# Reshaping a helical minibinder against the strawberry allergen Fra a 1-E

The starting design is a 69-residue minibinder, two helices joined by a short loop, set against the major strawberry allergen Fra a 1-E of Fragaria ananassa.

Target sequence: MGVYTYENEFTSDIPAPKLFKAFVLDADNLIPKIAPQAVKCAEILEGDGGPGTIKKITFGEGSHYGYVKHKIHSIDKVNHTYSYSLIEGDALSENIEKIDYETKLVSAPHGGTIIKTTSKYHTKGDVEIKEEHVKAGKEKAAHLFKLIEGYLKDHPSEYN

Starting design: SSEDSEELRDAIIIMLFILAQIAQELEMIMAFMPENASPEERQKLEGEIEFWDELEEELEELLEELNSQ

Modelled complex:
């Protein structure tokens, strides 16, 4: 049984309150609108949207997965932190018991945001990790974040 | 209209941040997959990875189209 921790840090010119609203409060509605082939809907099974809430996310017809369930641990609208766990669903293979996620948004001095994420994979037993996939995952995330960062530098947004 | 374009741009960028986490998550699920996992389970995850990679490419193209306008 083990816990494997991964961290990422990235930047955006979108202000932290707006990013927090989008990532934490509005994502359940945003994703099905933009990409219904990926996510069909999200629904609250238990709770009011705050700590202790269990949400079920149903994937769209393009996905090979059916659903996942998230359990919310904390939402801090003042300090822009968000913590939840993936506790059930097709993404939890035979070796993974749960995945914990934490996000913290820090306002940057010039109006943008520093995005800090942590993920913790809790395994059901001793697992031999395929390092090629760990590397691939890190490279995919880094590539996309660099692409976004480059785009934002070339096309600064206007915020009032 | 420029506010509408900015909101769409922001929405796509937010989606790309979310997809970065999903892409890493799926590769990590593969990294933890046991050697004796069924071929069907492995193929299902490989197909899922491919689907999300293709979605990412589509969103990148859409973002570039907004830039060209």

The binder's helix 1 lies between the target's strands and helices, offering hydrophobic side chains such as I14, F17 and I18 alongside polar ones such as Q21 and E25. Helix 2 runs past the target's S63–Y65 loop and along its long C-terminal helix. All structures and outcomes here are computed predictions, and none has been checked by experiment.

Each design makes a few replacements in the incumbent, the best binder so far, and is compared with it. Replacements always belong to the binder, and target residues are identified as such.

## Along the binder's two helices

The first design combines F17M, I29T and K44R. In helix 1, F17 sits among target residues including F10, F23, I115 and F145, and I29 touches target A91 and I96. In helix 2, K44 lies against target H64 and Y65. Carrying these replacements, the binder is predicted to bind much as the incumbent does, so the start stays. M17 trades the ring's contacts for target L19, T29 hydrogen-bonds to the backbone of target A91, and R44 forms a salt bridge with target D90. Polar gains may offset lost packing.

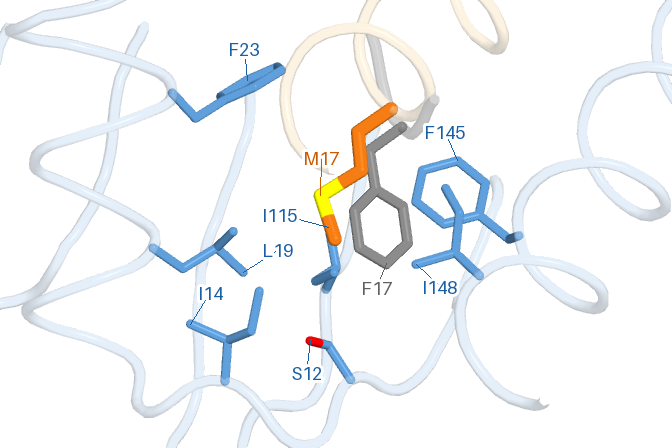
F17M near target L19, F23, I115 and F145, with the old side chain gray, the new one orange and target residues blue. Dashes in these pictures mark polar contacts in a single prediction; the discussion ignores those that don't recur across predictions.

Next come L16M, E25Q and I29T. L16 touches target I148, E25 rests on target I99 and hydrogen-bonds to target Y101, and I29 meets target A91 and I96. The variant brings no predicted gain or loss and is set aside. M16 keeps its partner, Q25 loses the hydrogen bond, and T29 retains target I96. These modest changes seem to preserve enough of the original fit.

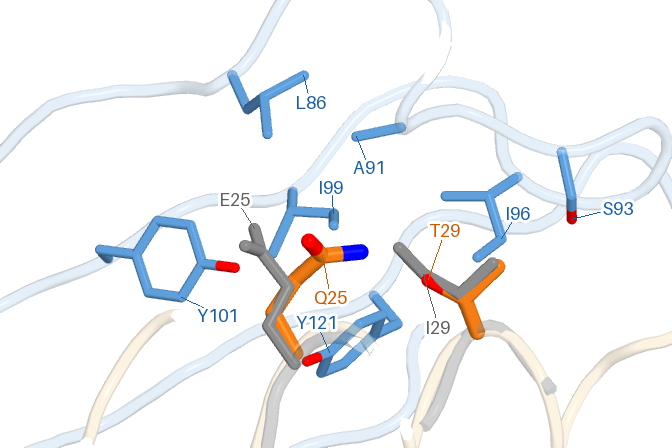
E25Q and I29T beside target A91, I96, I99 and Y101.

E25F, M28V and E56S alter the glutamate at target I99 and Y101, a methionine against target Y6, Y121 and V134, and a glutamate on target L144. The modelled complex is likely no tighter or looser than with the incumbent, which remains. F25 reaches target L86, L92 and I99, while V28 loses target V134 and S56 only grazes target L144. New hydrophobic contact at position 25 may compensate for the shortened side chains.

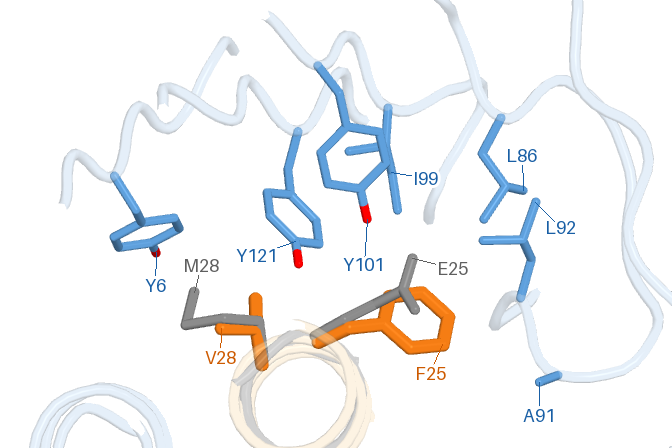
E25F and M28V among target Y6, L86, L92, I99 and Y121.

W52L and N67H both fall in helix 2. W52 leans on target A38 and F59, and N67 touches target Y151 and hydrogen-bonds to target H155. With this pair, the binder is expected to match the incumbent, and neither replacement is kept. H67 preserves the hydrogen bond, but L52 finds no lasting partner. The tryptophan may matter less than its size suggests, or new hydrogen bonds elsewhere may cover its loss.

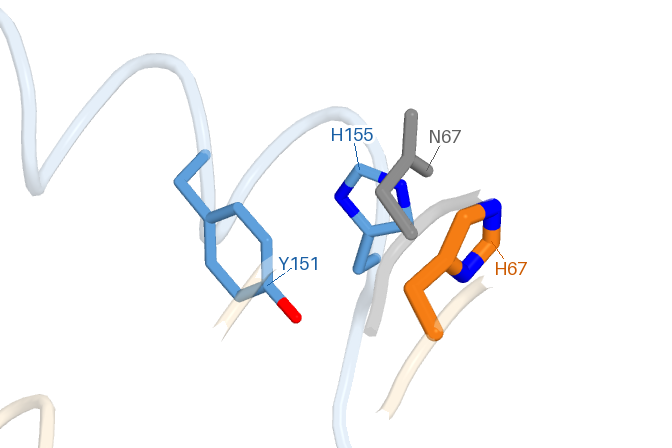
N67H next to target Y151 and H155.

## The target's S63–Y65 loop and N-terminal strand

E48I and F51H change neighbours on one face of helix 2. E48 hydrogen-bonds to target S63 and H64, including the latter's backbone, and F51 covers target Q37, A38, G62 and S63. This variant is dropped, with far worse predicted binding. I48 touches only target Y65, and H51 only target S63. An isoleucine side chain cannot hydrogen-bond to the loop, and histidine is less hydrophobic than phenylalanine. Either change could account for the decline.

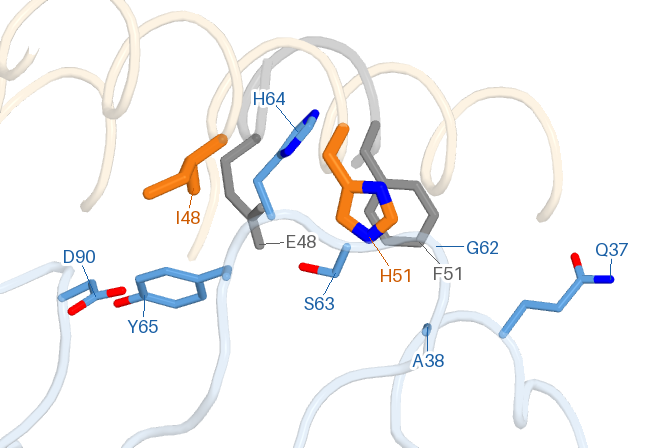
E48I and F51H with target Q37, A38, S63, H64 and Y65.

The next design pairs Q24A with E58S. Q24 hydrogen-bonds to target N8 and lies against target G137 and A141, whereas E58 only brushes target Q37. The complex is predicted to be looser than with the incumbent, so both are discarded. A24 keeps only target G137, and S58 has no stable contact. Glutamine at position 24 spans a target strand and helix, and losing that link is the likelier cause.

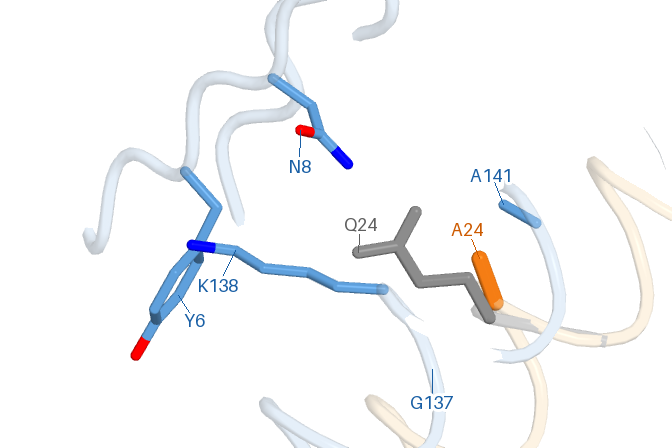
Q24A near target N8, G137 and A141.

E6R and M28F sit toward opposite ends of helix 1. E6 hardly reaches target S157 and E158, while M28 nestles against target Y6, Y121 and V134. Carrying both, the binder is predicted to bind more strongly, and it becomes the incumbent. F28 keeps methionine's partners and adds target G137 and K138, suggesting that the ring fills this pocket more fully. R6 hydrogen-bonds to the backbone of target E158 and touches target Y159, though it nears the positive charge of target K18. Either replacement, or both, may supply the gain.

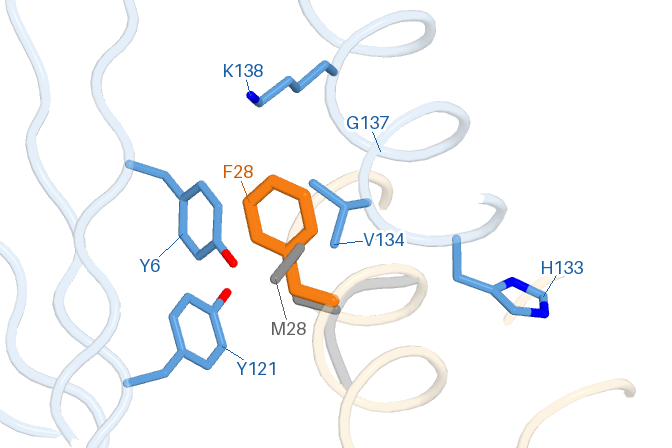
M28F among target Y6, Y121, V134, G137 and K138.

I18V and L45Y follow. I18 contacts target F23 and I31, and L45 skims target Y65. The variant is one to drop, as it is computed to bind far worse. V18 loses target I31, while Y45 settles on target Y65 and hydrogen-bonds to the backbone of target D90. Valine may leave a hydrophobic gap, or tyrosine may crowd the loops, but the contacts do not explain so large a fall.

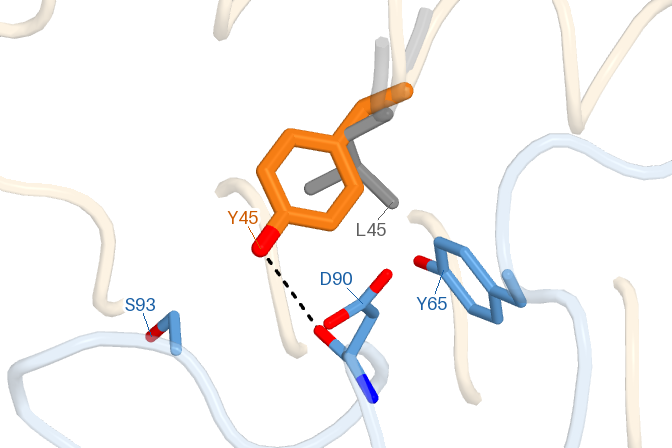
L45Y beside target Y65, D90 and S93.

F28L and A31S change the ring in the pocket at target Y6 and Y121, and an alanine that touches target H133 and shares a backbone hydrogen bond with target K130. The modelled complex is likely looser than with the incumbent, which stays. S31 reproduces alanine's contacts, but L28 gives up target G137 and K138. That fits a preference for an aromatic ring at position 28, although a cost from serine cannot be excluded.

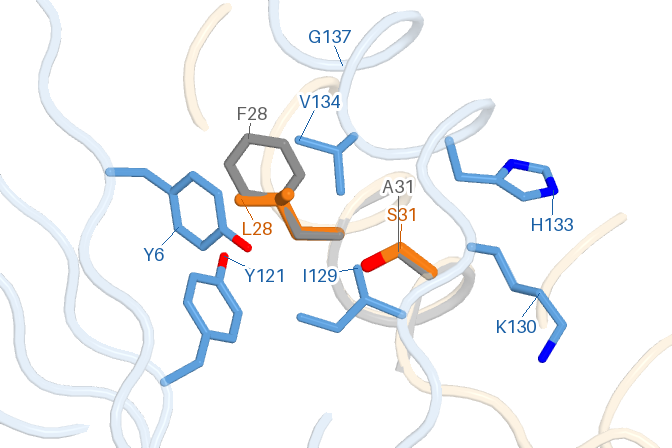
F28L and A31S with target Y6, Y121, K130, H133 and G137.

E25T, E41D and E48Y replace three glutamates. E25 meets target I99 and Y101, E41 is barely within reach of target S93 and E94, and E48 hydrogen-bonds to target S63 and H64. Carrying this set, the binder is predicted to be far weaker and is rejected. T25 keeps only the bond to target Y101, D41 has no steady partner, and Y48 leaves the loop for target D90 and A91. Both designs that remove E48 fare very poorly, which points to its hydrogen bonds without isolating them.

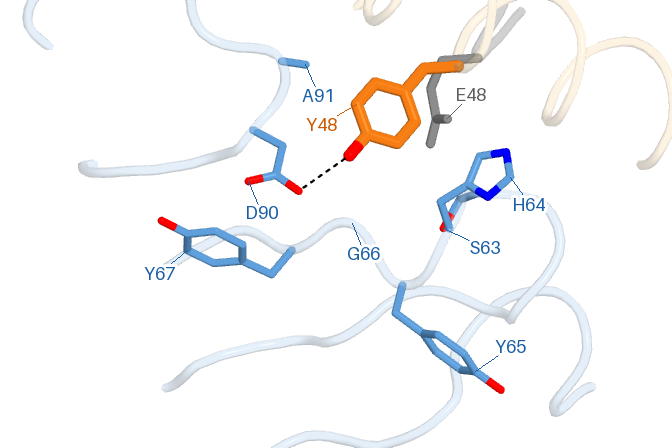
E48Y with target S63, H64, Y65, D90 and A91.

## The target's C-terminal tail and helices

D10R, E25Q and G47R come together. D10 forms a salt bridge with target K18 and a hydrogen bond with target Y159, E25 sits at target I99 and Y101, and G47 scarcely meets target H64. This variant is a keeper, predicted to bind better, and is the new incumbent. R10 hydrogen-bonds to the backbone of target E158 and N160, R47 hydrogen-bonds to target H64, and Q25 retains glutamate's contacts. Arginine's long reach and hydrogen-bond donors plausibly suit both sites, though the credit cannot be divided among the three replacements.

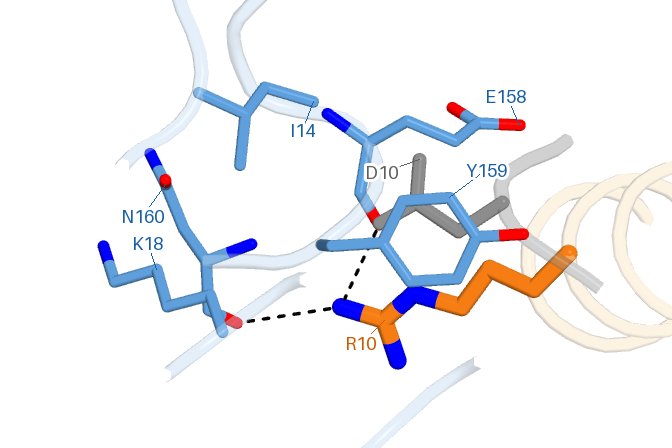
D10R near target K18, E158, Y159 and N160.

E27Y is then paired with K44R. E27 hydrogen-bonds to target H133 and forms a salt bridge with target K140. K44 lies on target H64 and Y65 and, in this incumbent, pairs with target D90. The predicted complex is about as tight as before, so the incumbent holds. Y27 loses both polar links but stays against target A136, G137 and K140, and R44 adds a bond to the backbone of target H64. Binder E56 now pairs with target K140, perhaps compensating.

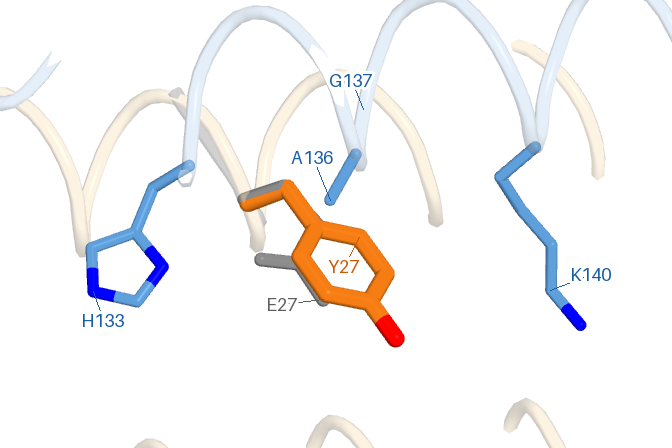
E27Y against target H133, A136, G137 and K140.

Another design joins I13L to K44R. I13 is tucked against target F23, Y151 and Y159, and K44 meets target H64, Y65 and D90. With these replacements, the binder's expected affinity is about the same, and neither is adopted. L13 touches the same aromatic rings and R44 keeps the salt bridge, so each appears to do its predecessor's job.

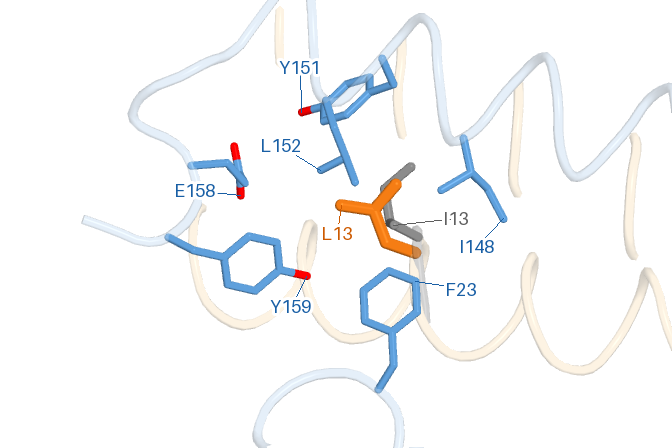
I13L among target F23, Y151 and Y159.

E27Y and K44R return with M30L. E27 engages target H133 and K140, K44 pairs with target D90, and M30 rests on target H133. The variant shows neither gain nor loss in predicted binding and is not carried forward. Y27 and R44 behave as before, and L30 still touches target H133. Leucine seems an adequate stand-in for methionine here.

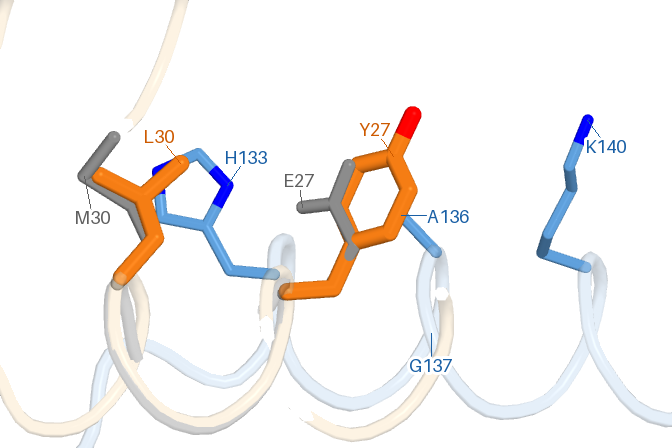
E27Y and M30L beside target H133, A136, G137 and K140.

A11W and E56K replace a small side chain facing target I34 and an acidic one lying on target L144. The complex is predicted to be far looser than with the incumbent, and the pair is discarded. W11 contacts target A22, D26 and L30 instead, while its neighbour R10 loses hydrogen bonds to the target's tail, so the bulky ring may shift this end of helix 1. K56 still touches target L144, but its charge could be unwelcome near target K140.

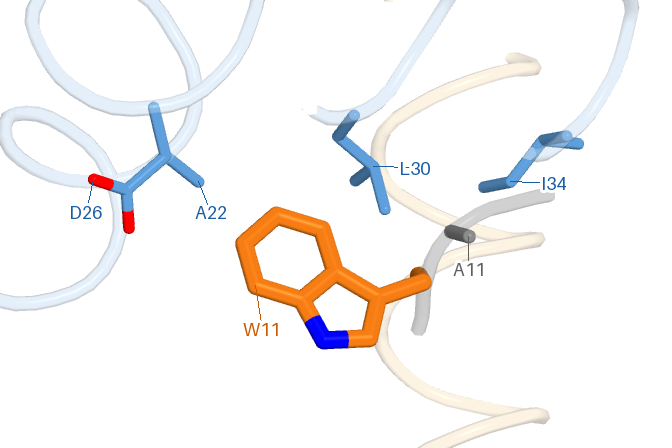
A11W with target A22, D26, L30 and I34.

## The target loops near the binder's turn

K44R now accompanies N67D. K44 contacts target H64, Y65 and D90, while N67 makes only glancing contact with target Y151 and H155. Carrying the pair, the binder is predicted to be on a par with the incumbent, which is retained. R44 again bonds to the backbone of target H64, and D67 hydrogen-bonds to target H155. No design with K44R has shifted the outcome, suggesting that its extra hydrogen bond adds little.

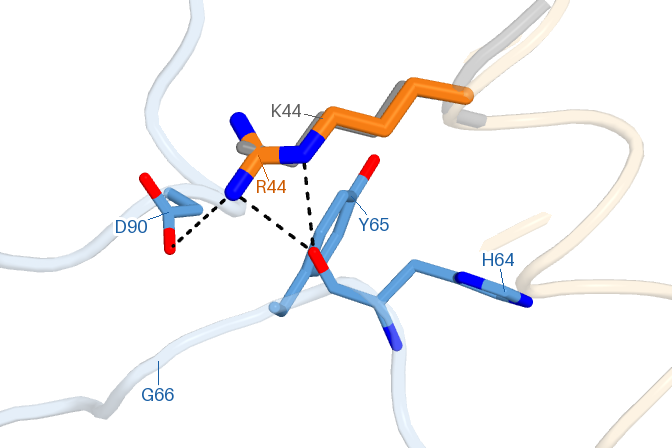
K44R near target H64, Y65 and D90.

I29F and R47Q change an isoleucine on target A91 and I96 and an arginine hydrogen-bonded to target H64. The variant comes out level in computed binding, and the incumbent stands. F29 extends to target L92 and I99, while Q47 touches target H64 without the hydrogen bond. Added packing may balance that loss, or both positions may simply be tolerant.

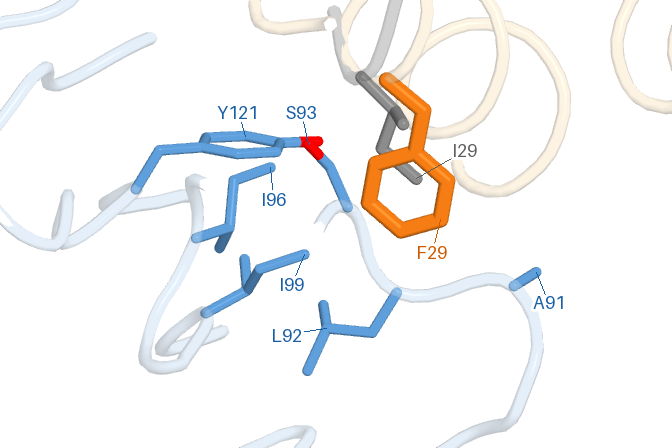
I29F among target A91, L92, I96 and I99.

L16V, F32S and K44S each shorten a side chain. L16 touches target I148, F32 sits among target Y4, I96, Y121, V127 and I129, and K44 pairs with target D90. The modelled complex is likely looser than with the incumbent, so none is kept. V16 adds target L144 and F145, but S32 retains only a backbone hydrogen bond to target N95, and S44 loses the salt bridge. Emptying the pocket around F32 is a plausible cause, with K44S possibly contributing.

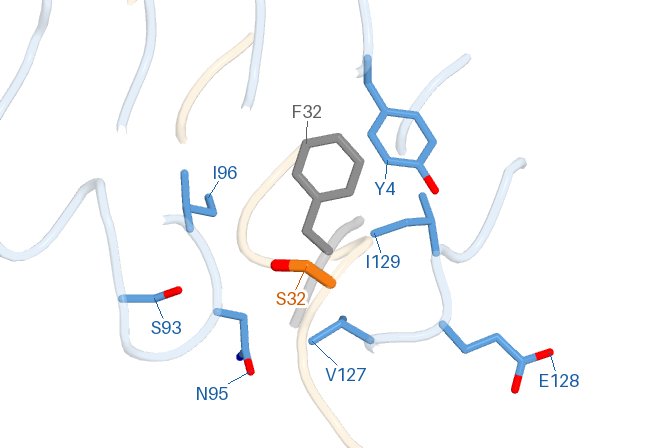
F32S with target Y4, N95, I96, V127 and I129.

## The whole interface

The best design carries E6R, D10R, E25Q, M28F and G47R, and is predicted to bind far better than the start.

Final design: SSEDSRELRRAIIIMLFILAQIAQQLEFIMAFMPENASPEERQKLEREIEFWDELEEELEELLEELNSQ

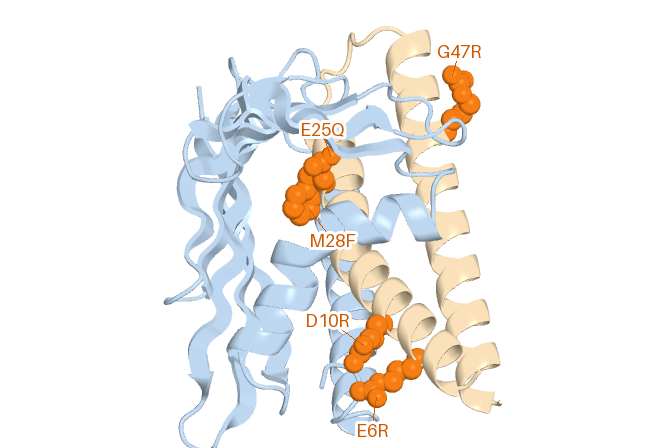
The whole final complex, with the target pale blue, the binder pale orange and side chains that differ from the start as orange spheres.

Because replacements come in groups, the preferences of single positions are inferences. In helix 1, the predictions favor aromatic rings at binder positions 28 and 32, near target Y6, Y121 and Y4, and glutamine at 24 to reach target N8. They also favor keeping isoleucine at 18 and a small residue at 11. In helix 2, they favor glutamate at 48 to hydrogen-bond with the target's S63–Y65 loop, with phenylalanine beside it at 51. Arginines at 6 and 10 appear to suit the backbone of the target's tail, and arginine at 47 reaches target H64, though glutamine is tolerated there.

Binder positions 13, 17, 25, 27, 29, 30, 52 and 67 accept at least some alternatives, and either lysine or arginine serves at 44. The predictions argue against removing the hydrogen bonds at 24 or 48, trimming I18, F28 or F32, and combinations that bring bulky rings to 11 or 45 or a positive charge to 56.